# Substitutions in an antibody Fv against UPF0102 protein CLV25_10525

The target was UPF0102 protein CLV25_10525 from Rikenellaceae.

Target sequence: MNELGAKGEELAILYLRTNGFKVLFTNWRYGHKEVDIIAEKNNVLHFVEVKARSQFYLDEPKLAVVRKKQNNIIIAADAFMQQRNDGREASFDIVSIVFYKNHHELEFIENAFEPNF

Starting heavy (HC) and light (LC) chains, each numbered sequentially: VH: EVQLVESGGGLVQPGGSLRLSCVASGLTFSDSIDSWVRQAPGKGLEWVSAIIGKATLTYYSDSVKGRFTISRDSSMNTLYLQMDSLRVEDTAVYFCARLGLKEDENGQTLAIFLEYWGQGTLVTVSS VL: QSVVTQPPSVSAAPGQKVTISCSGGSFSSFGGGISWYQQLPGTAPKLLIYDNNKRPSGIPDRFSGSKSGTSATLDITGLQTGDEADYYCGTFELNFISTVFGGGTKLTVL

The predicted pose of the binder on its target:
């Protein structure tokens, strides 16, 4: 998964840069929490999770595990913005990549999840 | 200043193999996007294969997948195309090319294009 | 998997202007912009235009490009006999890390 994740991140960065995003940080950490990509576009901060898998992946993680990871990203994003006194709007995005033998398919989902109060 | 020089072309029978090399000066083949493009006699340009990143991702056109293998050796500053199971329709001049990536002045968009081209090496597949 | 279409040939007299079109259905501005390549007889292609309308160093301003929607054009003004060549448009497709070329346009200067 580290190798596949690294390949996915490389492609996500290329996608974002060709789509008008400025990549600010990769693998930004807050304690044990991590944001894969922090980018900006049109004065909005984008906190991007990269999901990379092979075409032979049969099952998705349970919803509780997905929600926990999303909450960790939200906590890290809040810390990022507070540390910088940054009042910009935040968007929490997903880049989903499926690797096939000779190509990949990339889906970009803006505002894929939102903070809960 | 930048120069790409292909070699390894020649005459080969159908079913045969060749390995093309592209040696660079003024740039390196280590963490970039590089490709092979071919042109059959009297025909247009056809993308063949590309390699991206630290040589961990490789891509092929449908016409060559399973038969051709792109690779590079950063210590020799060389891009390769191993061509196996050659067919008459693989007859072409083969160019190696470096993709350029350039941001606009505001850093907001990334342009992608074939910035540098070699002179080409001819592959003829004939019985 | 995009198909990119160019007219197979165009011609004009020295000093005139010619326009070469390039269109593709679903290829979009998301592919790093449109590029144009000149291939003089017996030579390798050379980058002429990148990012729709930008010229690399050494390309004279009588070559210009533009893009509107899924269509792009290369304009060549003040035609010279040395401009007689094949011209290709290209765009980048992220899913295959590939360049998709138009079929090429042969320019004849009469």
């Amino acid at each position: 998964m580290n190798e596949l994740g690294a390949k996915g991140e490389e492609l996500a960065i290329l996608y974002l840069r060709t789509n008008g995003f400025k990549v600010l940080f990769t693998n930004w950490r807050y304690g044990h929490k991590e944001v894969d990509i922090i980018a900006e576009k049109n004065n909005v901060l984008h906190f991007v999770e990269v999901k990379a898998r092979s075409q032979f992946y049969l099952d998705e993680p349970k919803l509780a595990v997905v929600r926990k990871k999303q909450n960790n990203i939200i906590i890290a994003a809040d810390a990022f913005m507070q540390q910088r006194n940054d009042g910009r709007e935040a968007s929490f995005d997903i880049v989903s990549i499926v690797f096939y033998k000779n190509h990949h398919e990339l889906e970009f989902i803006e505002n894929a999840f939102e903070p809960n109060f | 200043e930048v120069q790409l020089v292909e070699s390894g072309g020649g005459l080969v029978q159908p079913g045969g193999s060749l390995r093309l090399s592209c040696v660079a000066s003024g740039l390196t083949f280590s963490d970039s996007i590089d490709s092979w493009v071919r042109q059959a006699p009297g025909k247009g340009l056809e993308w063949v294969s590309a390699i991206i990143g630290k040589a961990t991702l490789t891509y092929y056109s449908d016409s060559v997948k399973g038969r051709f293998t792109i690779s590079r050796d950063s210590s020799m500053n060389t891009l390769y195309l191993q061509m196996d199971s050659l067919r008459v329709e693989d007859t072409a001049v083969y160019f190696c090319a470096r993709l350029g990536l350039k941001e606009d002045e505001n850093g907001q968009t990334l342009a992608i294009f074939l910035e540098y081209w070699g002179q080409g090496t001819l592959v003829t597949v004939s019985s | 998997q995009s198909v990119v279409t160019q007219p197979p040939s165009v011609s004009a007299a020295p000093g005139q202007k010619v326009t070469i079109s390039c269109s593709g259905g679903s290829f979009s501005s998301f592919g790093g912009g449109i590029s144009w390549y000149q291939q003089l007889p017996g030579t390798a292609p050379k980058l002429l235009i990148y990012d729709n309308n930008k010229r690399p160093s050494g390309i004279p301003d009588r070559f210009s490009g533009s893009k509107s929607g899924t269509s792009a054009t290369l304009d060549i003004t003040g035609l010279q006999t040395g401009d007689e060549a094949d011209y290709y448009c290209g765009t980048f497709e992220l899913n295959f890390i590939s360049t998709v070329f138009g079929g090429g346009t042969k320019l004849t200067v009469l």

All structures and binding effects described here were computed, not measured.

## The heavy-chain loops

The first design carried HC L110Y in CDR-H3, where Leu110 had packed against target Arg17 and Thr18 and shared a backbone hydrogen bond with Arg17. With this substitution, predicted affinity fell sharply. No reliable pose emerged, so crowding by the ring was only a possible cause. The starting sequence remained the working design.

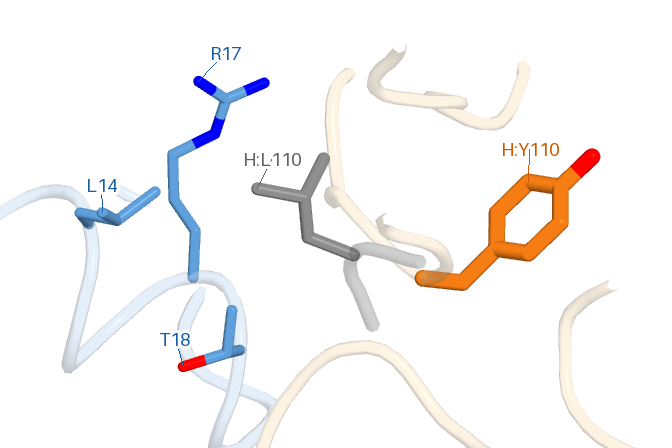
HC L110Y overlaid on the earlier pose, with the old side chain gray, the new one orange, and target Leu14, Arg17 and Thr18 blue. Each close-up shows one of several predicted models, with close polar atoms joined by dashes; a bond that most other predictions lack is treated as absent in the text.

HC L57F replaced a CDR-H2 leucine that lay against target Lys7, Leu11 and Phe99. The predicted verdict was a large loss, and leucine stayed. The variant could not be placed with confidence; a rigid ring may have fitted poorly between the target's helix and strand.

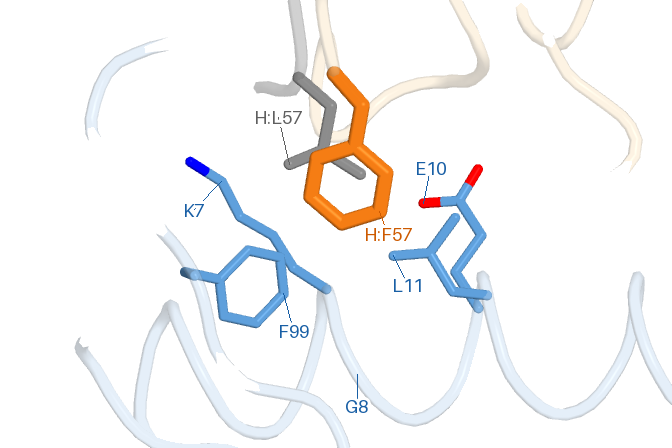
HC L57F beside target Lys7, Leu11 and Phe99.

HC D31K, Y59E and L110Q came together. Asp31 had no stable contact, Tyr59 packed against target His103 and His104 and hydrogen-bonded to the latter, and Leu110 met target Arg17 and Thr18. This variant was expected to bind far less tightly than the working design and was dropped. Its pose was uncertain. Replacing two packing residues with more polar ones was plausibly costly, but no single substitution could be blamed.

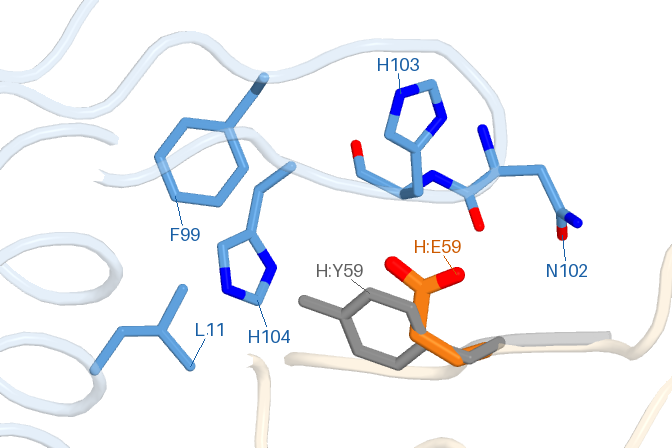
HC Y59E overlaid on the earlier pose, near target His103 and His104.

HC I52M changed a CDR-H2 isoleucine that only grazed target Glu10, Leu11 and Leu14. On this prediction, binding became much stronger, and the variant became the working design. Met52 packed against all three helix residues, probably because its flexible, unbranched chain reached farther. Elsewhere, HC Tyr59 gained packing with target Asn102 and LC Ile97 with target Leu11, while HC Leu110 lost its backbone hydrogen bond.

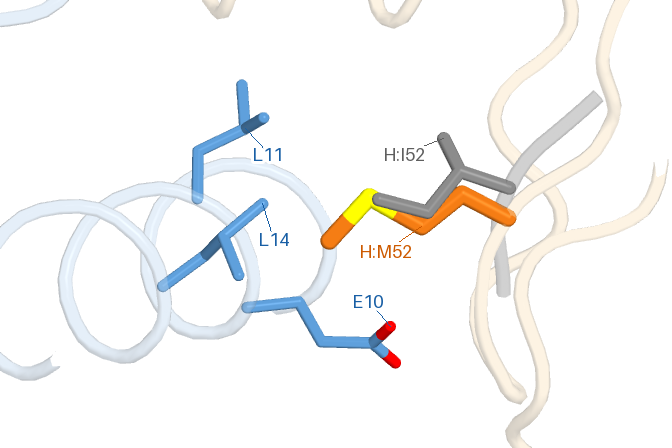
HC I52M beside target Glu10, Leu11 and Leu14.

HC L57N put an amide where leucine touched target Lys7, Leu11 and Phe99. It was predicted to weaken binding greatly and was discarded. No dependable pose resulted. Because asparagine has roughly leucine's shape, the loss suggested a need for nonpolar surface here.

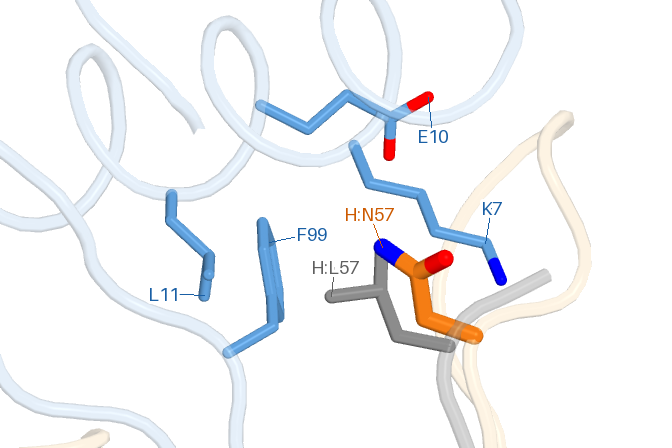
HC L57N overlaid on the earlier pose, near target Lys7, Leu11 and Phe99.

HC L110V shortened the side chain resting on target Arg17 and Thr18. Modelled affinity fell, so leucine was retained. Val110 held no lasting contact, and the salt bridge from HC Glu103 to target Arg17 disappeared, as did contacts from HC Tyr59 and Tyr60 to target Asn102. Valine seemed too short, and new packing by HC Gln108 and Thr109 apparently could not compensate.

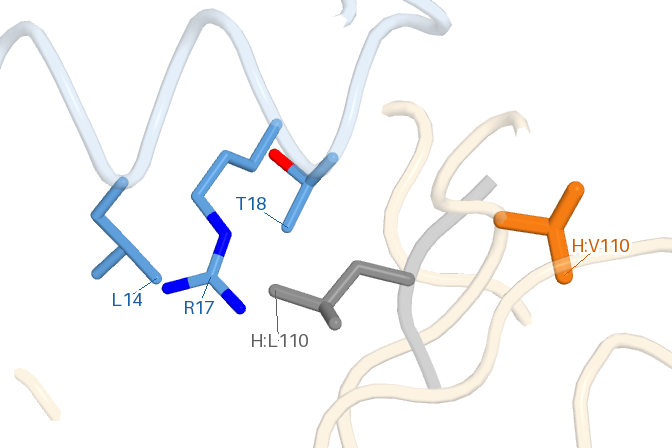
HC L110V beside target Leu14, Arg17 and Thr18.

HC L110F enlarged the same leucine beside target Arg17 and Thr18. The computed verdict was a heavy loss, leaving the working design unchanged. There was no trustworthy pose, but the tyrosine, valine and phenylalanine results together implied that this site needed leucine's reach without aromatic bulk.

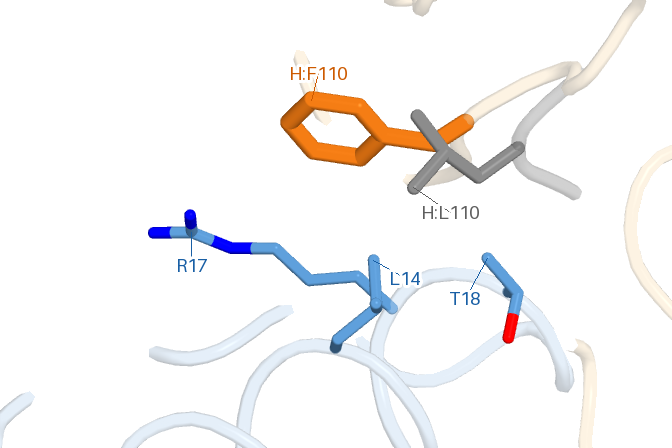
HC L110F beside target Leu14, Arg17 and Thr18.

HC L57N, L101E and L110V replaced three leucines. Leu57 had touched target Lys7, Leu11 and Phe99, Leu101 had brushed target Leu14 and Arg17, and Leu110 had met target Arg17 and Thr18. The variant was expected to bind much less tightly and was set aside. Its placement was unresolved. L57N and L110V had each been unfavorable alone, while the contribution of L101E remained unknown.

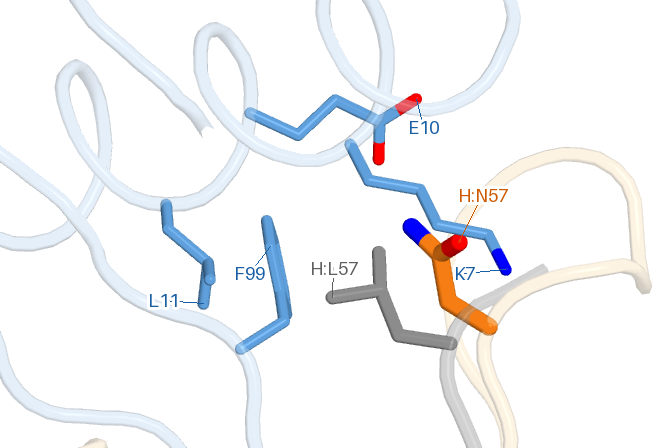
HC L57N overlaid on the earlier pose, with target Lys7, Glu10, Leu11 and Phe99.

HC L57A trimmed the leucine facing target Lys7, Leu11 and Phe99 to a methyl group. On this prediction, binding became far weaker, and leucine again stayed. No convincing pose was found. Since larger, polar and smaller replacements all fared badly, the site probably required a medium-sized aliphatic group.

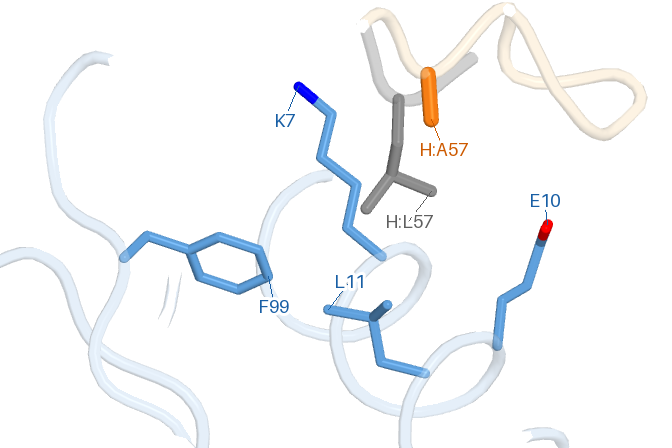
HC L57A overlaid on the earlier pose, near target Lys7, Leu11 and Phe99.

## The tip of CDR-H2

HC K54N altered a lysine whose backbone hydrogen-bonded to target Glu10. The substitution was predicted to weaken binding severely and was not kept. Its pose was unreliable, and the earlier contact did not explain the loss, since asparagine offers the same backbone groups.

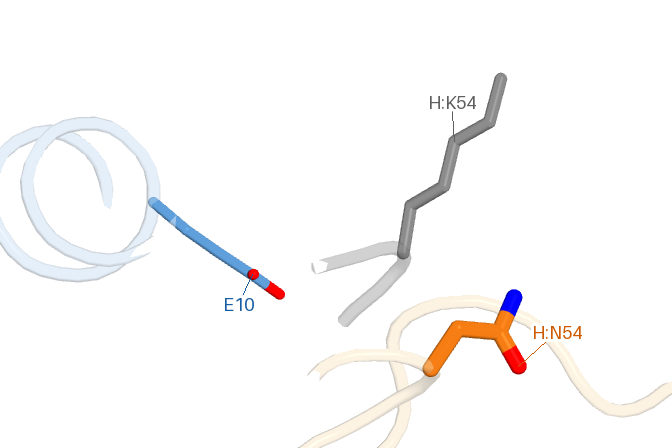
HC K54N beside target Glu10.

HC A55L enlarged an alanine that sat against target Ala6, Lys7 and Glu10 and bonded to Glu10 through its backbone. Predicted affinity fell with this change, so alanine remained. Leu55 still touched Ala6 and Lys7, but both it and HC Lys54 lacked their backbone bonds to Glu10. The extra bulk probably pushed the loop away from that carboxylate.

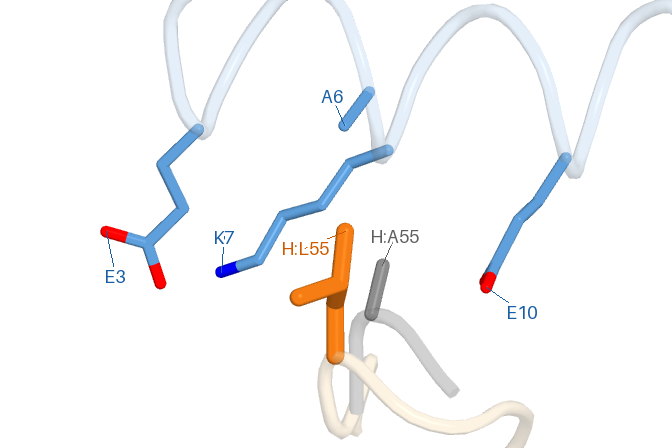
HC A55L beside target Ala6, Lys7 and Glu10.

## The light chain and the interface rim

LC F96R replaced a CDR-L3 phenylalanine that leaned on target His103. The predicted verdict was a gain, and the substitution joined HC I52M in the working design. Arg96 preserved the His103 packing, while HC Leu110 regained its backbone bond to target Arg17 and HC Tyr59 lost packing with target His104. Arginine may have suited this polar target loop because it can both pack and donate hydrogen bonds.

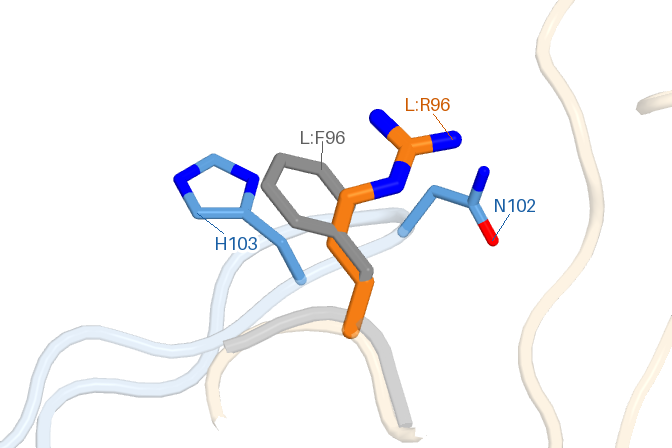
LC F96R beside target Asn102 and His103.

HC L101E and L110V were combined with LC F30K. Leu101 had grazed target Arg17, Leu110 had bonded to it and packed against both it and Thr18, and Phe30 had no steady partner. The variant was expected to bind less tightly than the working design and was dropped. Glu101 formed a salt bridge with Arg17 and Lys30 skimmed target Tyr15, Thr18 and Asn19, but Val110 again lacked stable contact. Losing the leucine may have outweighed the new charge pair, although the effects were not separated.

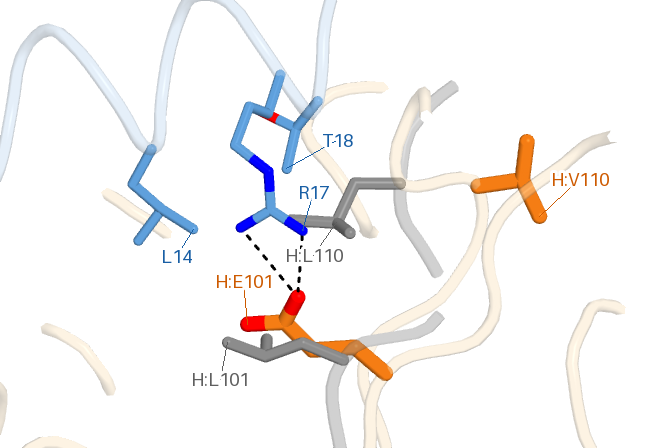
HC L110V and L101E beside target Leu14, Arg17 and Thr18.

HC T56E, D104T and T109G changed peripheral residues. Thr56 had lightly touched target Lys7, Asp104 had no persistent contact, and Thr109 had brushed target Arg17, Thr18 and Gly20. On this prediction, binding became stronger, and all three were carried forward. Their own contacts were unchanged, but HC framework residues Asp62 and Lys65 gained hydrogen bonds to target Asn102 and the Lys101 backbone, respectively. Meanwhile, HC Asp31 approached the like-charged target Glu10, HC Tyr59 and Ile112 lost some packing, and HC Leu110 lost its backbone bond. The Fv may have settled differently, but these mixed changes gave no clear explanation and singled out no substitution.

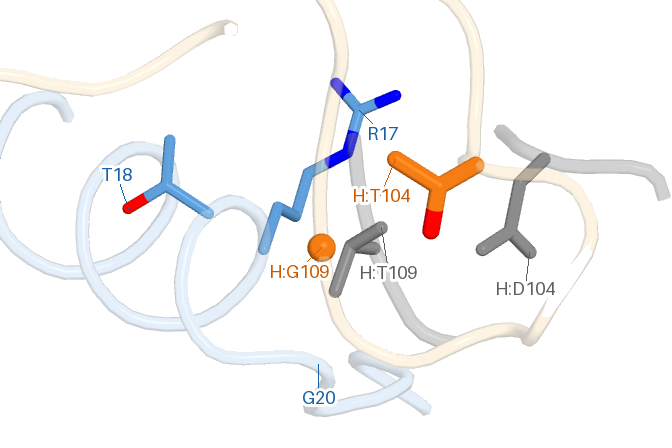
HC T109G and D104T with target Arg17, Thr18 and Gly20.

## Around target His104

HC Y59F removed the hydroxyl from a tyrosine that packed against target His103 and His104 and hydrogen-bonded to His104. It was predicted to weaken binding, and tyrosine was retained. Phe59 only grazed target Leu11 and His104, although LC Phe92 gained packing with target Leu14. The hydroxyl's bond had probably held the ring in place.

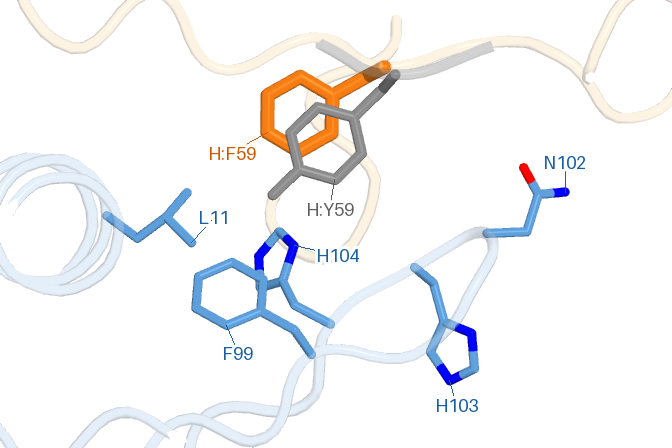
HC Y59F beside target Leu11, His103 and His104.

HC Y59W exchanged that tyrosine, with its contacts to target His103 and His104, for a larger aromatic residue. Computed affinity fell steeply, and the variant was discarded. Trp59 packed against target Leu11 and His104 without the hydrogen bond. HC Met52 also lost target Leu14, and HC Asp62 its bond to target Asn102, suggesting that the bigger ring disturbed its neighbors.

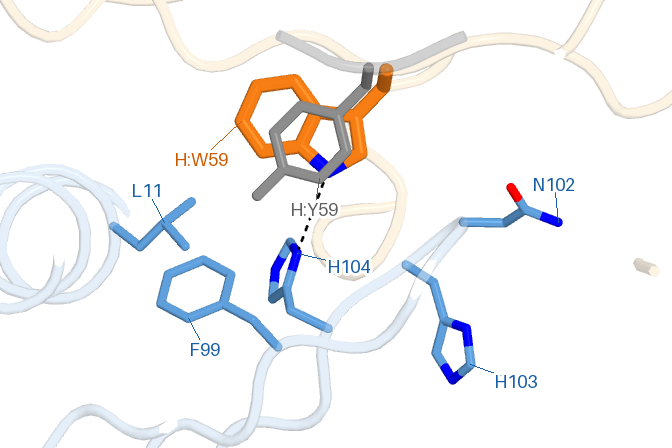
HC Y59W beside target Leu11, Asn102 and His104.

LC L94F replaced a CDR-L3 leucine that touched target Leu14 and bonded through its backbone to target His104. The predicted verdict was roughly neutral, so the working design stood. Phe94 kept both interactions and added packing with target Leu11, Tyr15, His104 and Leu106, while LC Arg96 lost a hydrogen bond to the target's Asn102 backbone. The gains and losses may have cancelled.

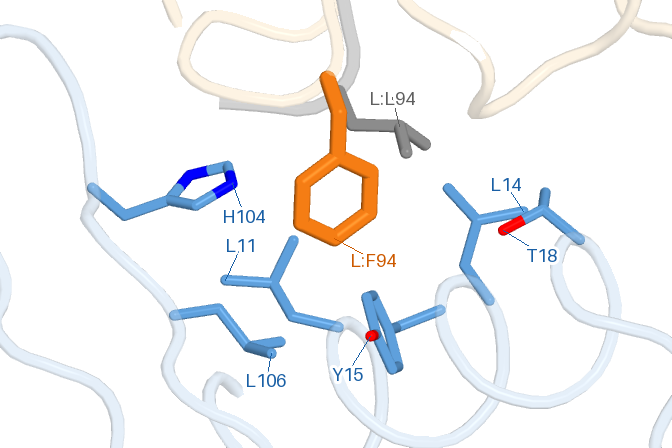
LC L94F beside target Leu11, Leu14, Tyr15, His104 and Leu106.

## The interface as a whole

The best design carried HC I52M, T56E, D104T and T109G with LC F96R. It was predicted to bind far more strongly than the starting design, through a confidently modelled interface.

Final sequence: VH: EVQLVESGGGLVQPGGSLRLSCVASGLTFSDSIDSWVRQAPGKGLEWVSAIMGKAELTYYSDSVKGRFTISRDSSMNTLYLQMDSLRVEDTAVYFCARLGLKETENGQGLAIFLEYWGQGTLVTVSS VL: QSVVTQPPSVSAAPGQKVTISCSGGSFSSFGGGISWYQQLPGTAPKLLIYDNNKRPSGIPDRFSGSKSGTSATLDITGLQTGDEADYYCGTFELNRISTVFGGGTKLTVL

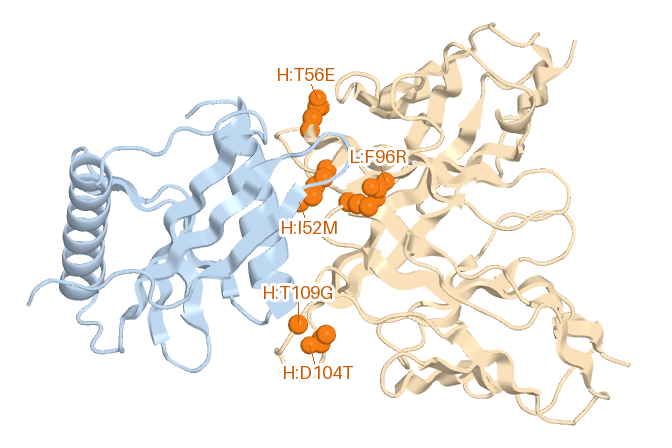
The final complex, with the target pale blue, the binder pale orange, and side chains that differ from the start as orange spheres.

Along the target helix, the predictions favored nonpolar side chains of closely matched size: methionine at HC 52 against target Glu10, Leu11 and Leu14, a small alanine at HC 55, and leucines at HC 57 and 110. They also favored keeping HC Lys54, whose backbone joined that of Ala55 in bonding to Glu10.

Around target Asn102 to His104, they favored residues that could both pack and hydrogen-bond, namely tyrosine at HC 59 and arginine at LC 96. LC 94 accepted leucine or phenylalanine and, with LC Asn95, held target His104 through backbone bonds. HC Glu56, Thr104 and Gly109 were supported only as a set.

The predictions argued against aromatic or shorter residues at HC 57 and 110, asparagine at HC 54 or 57, added bulk at HC 55, and rings without tyrosine's hydroxyl at HC 59.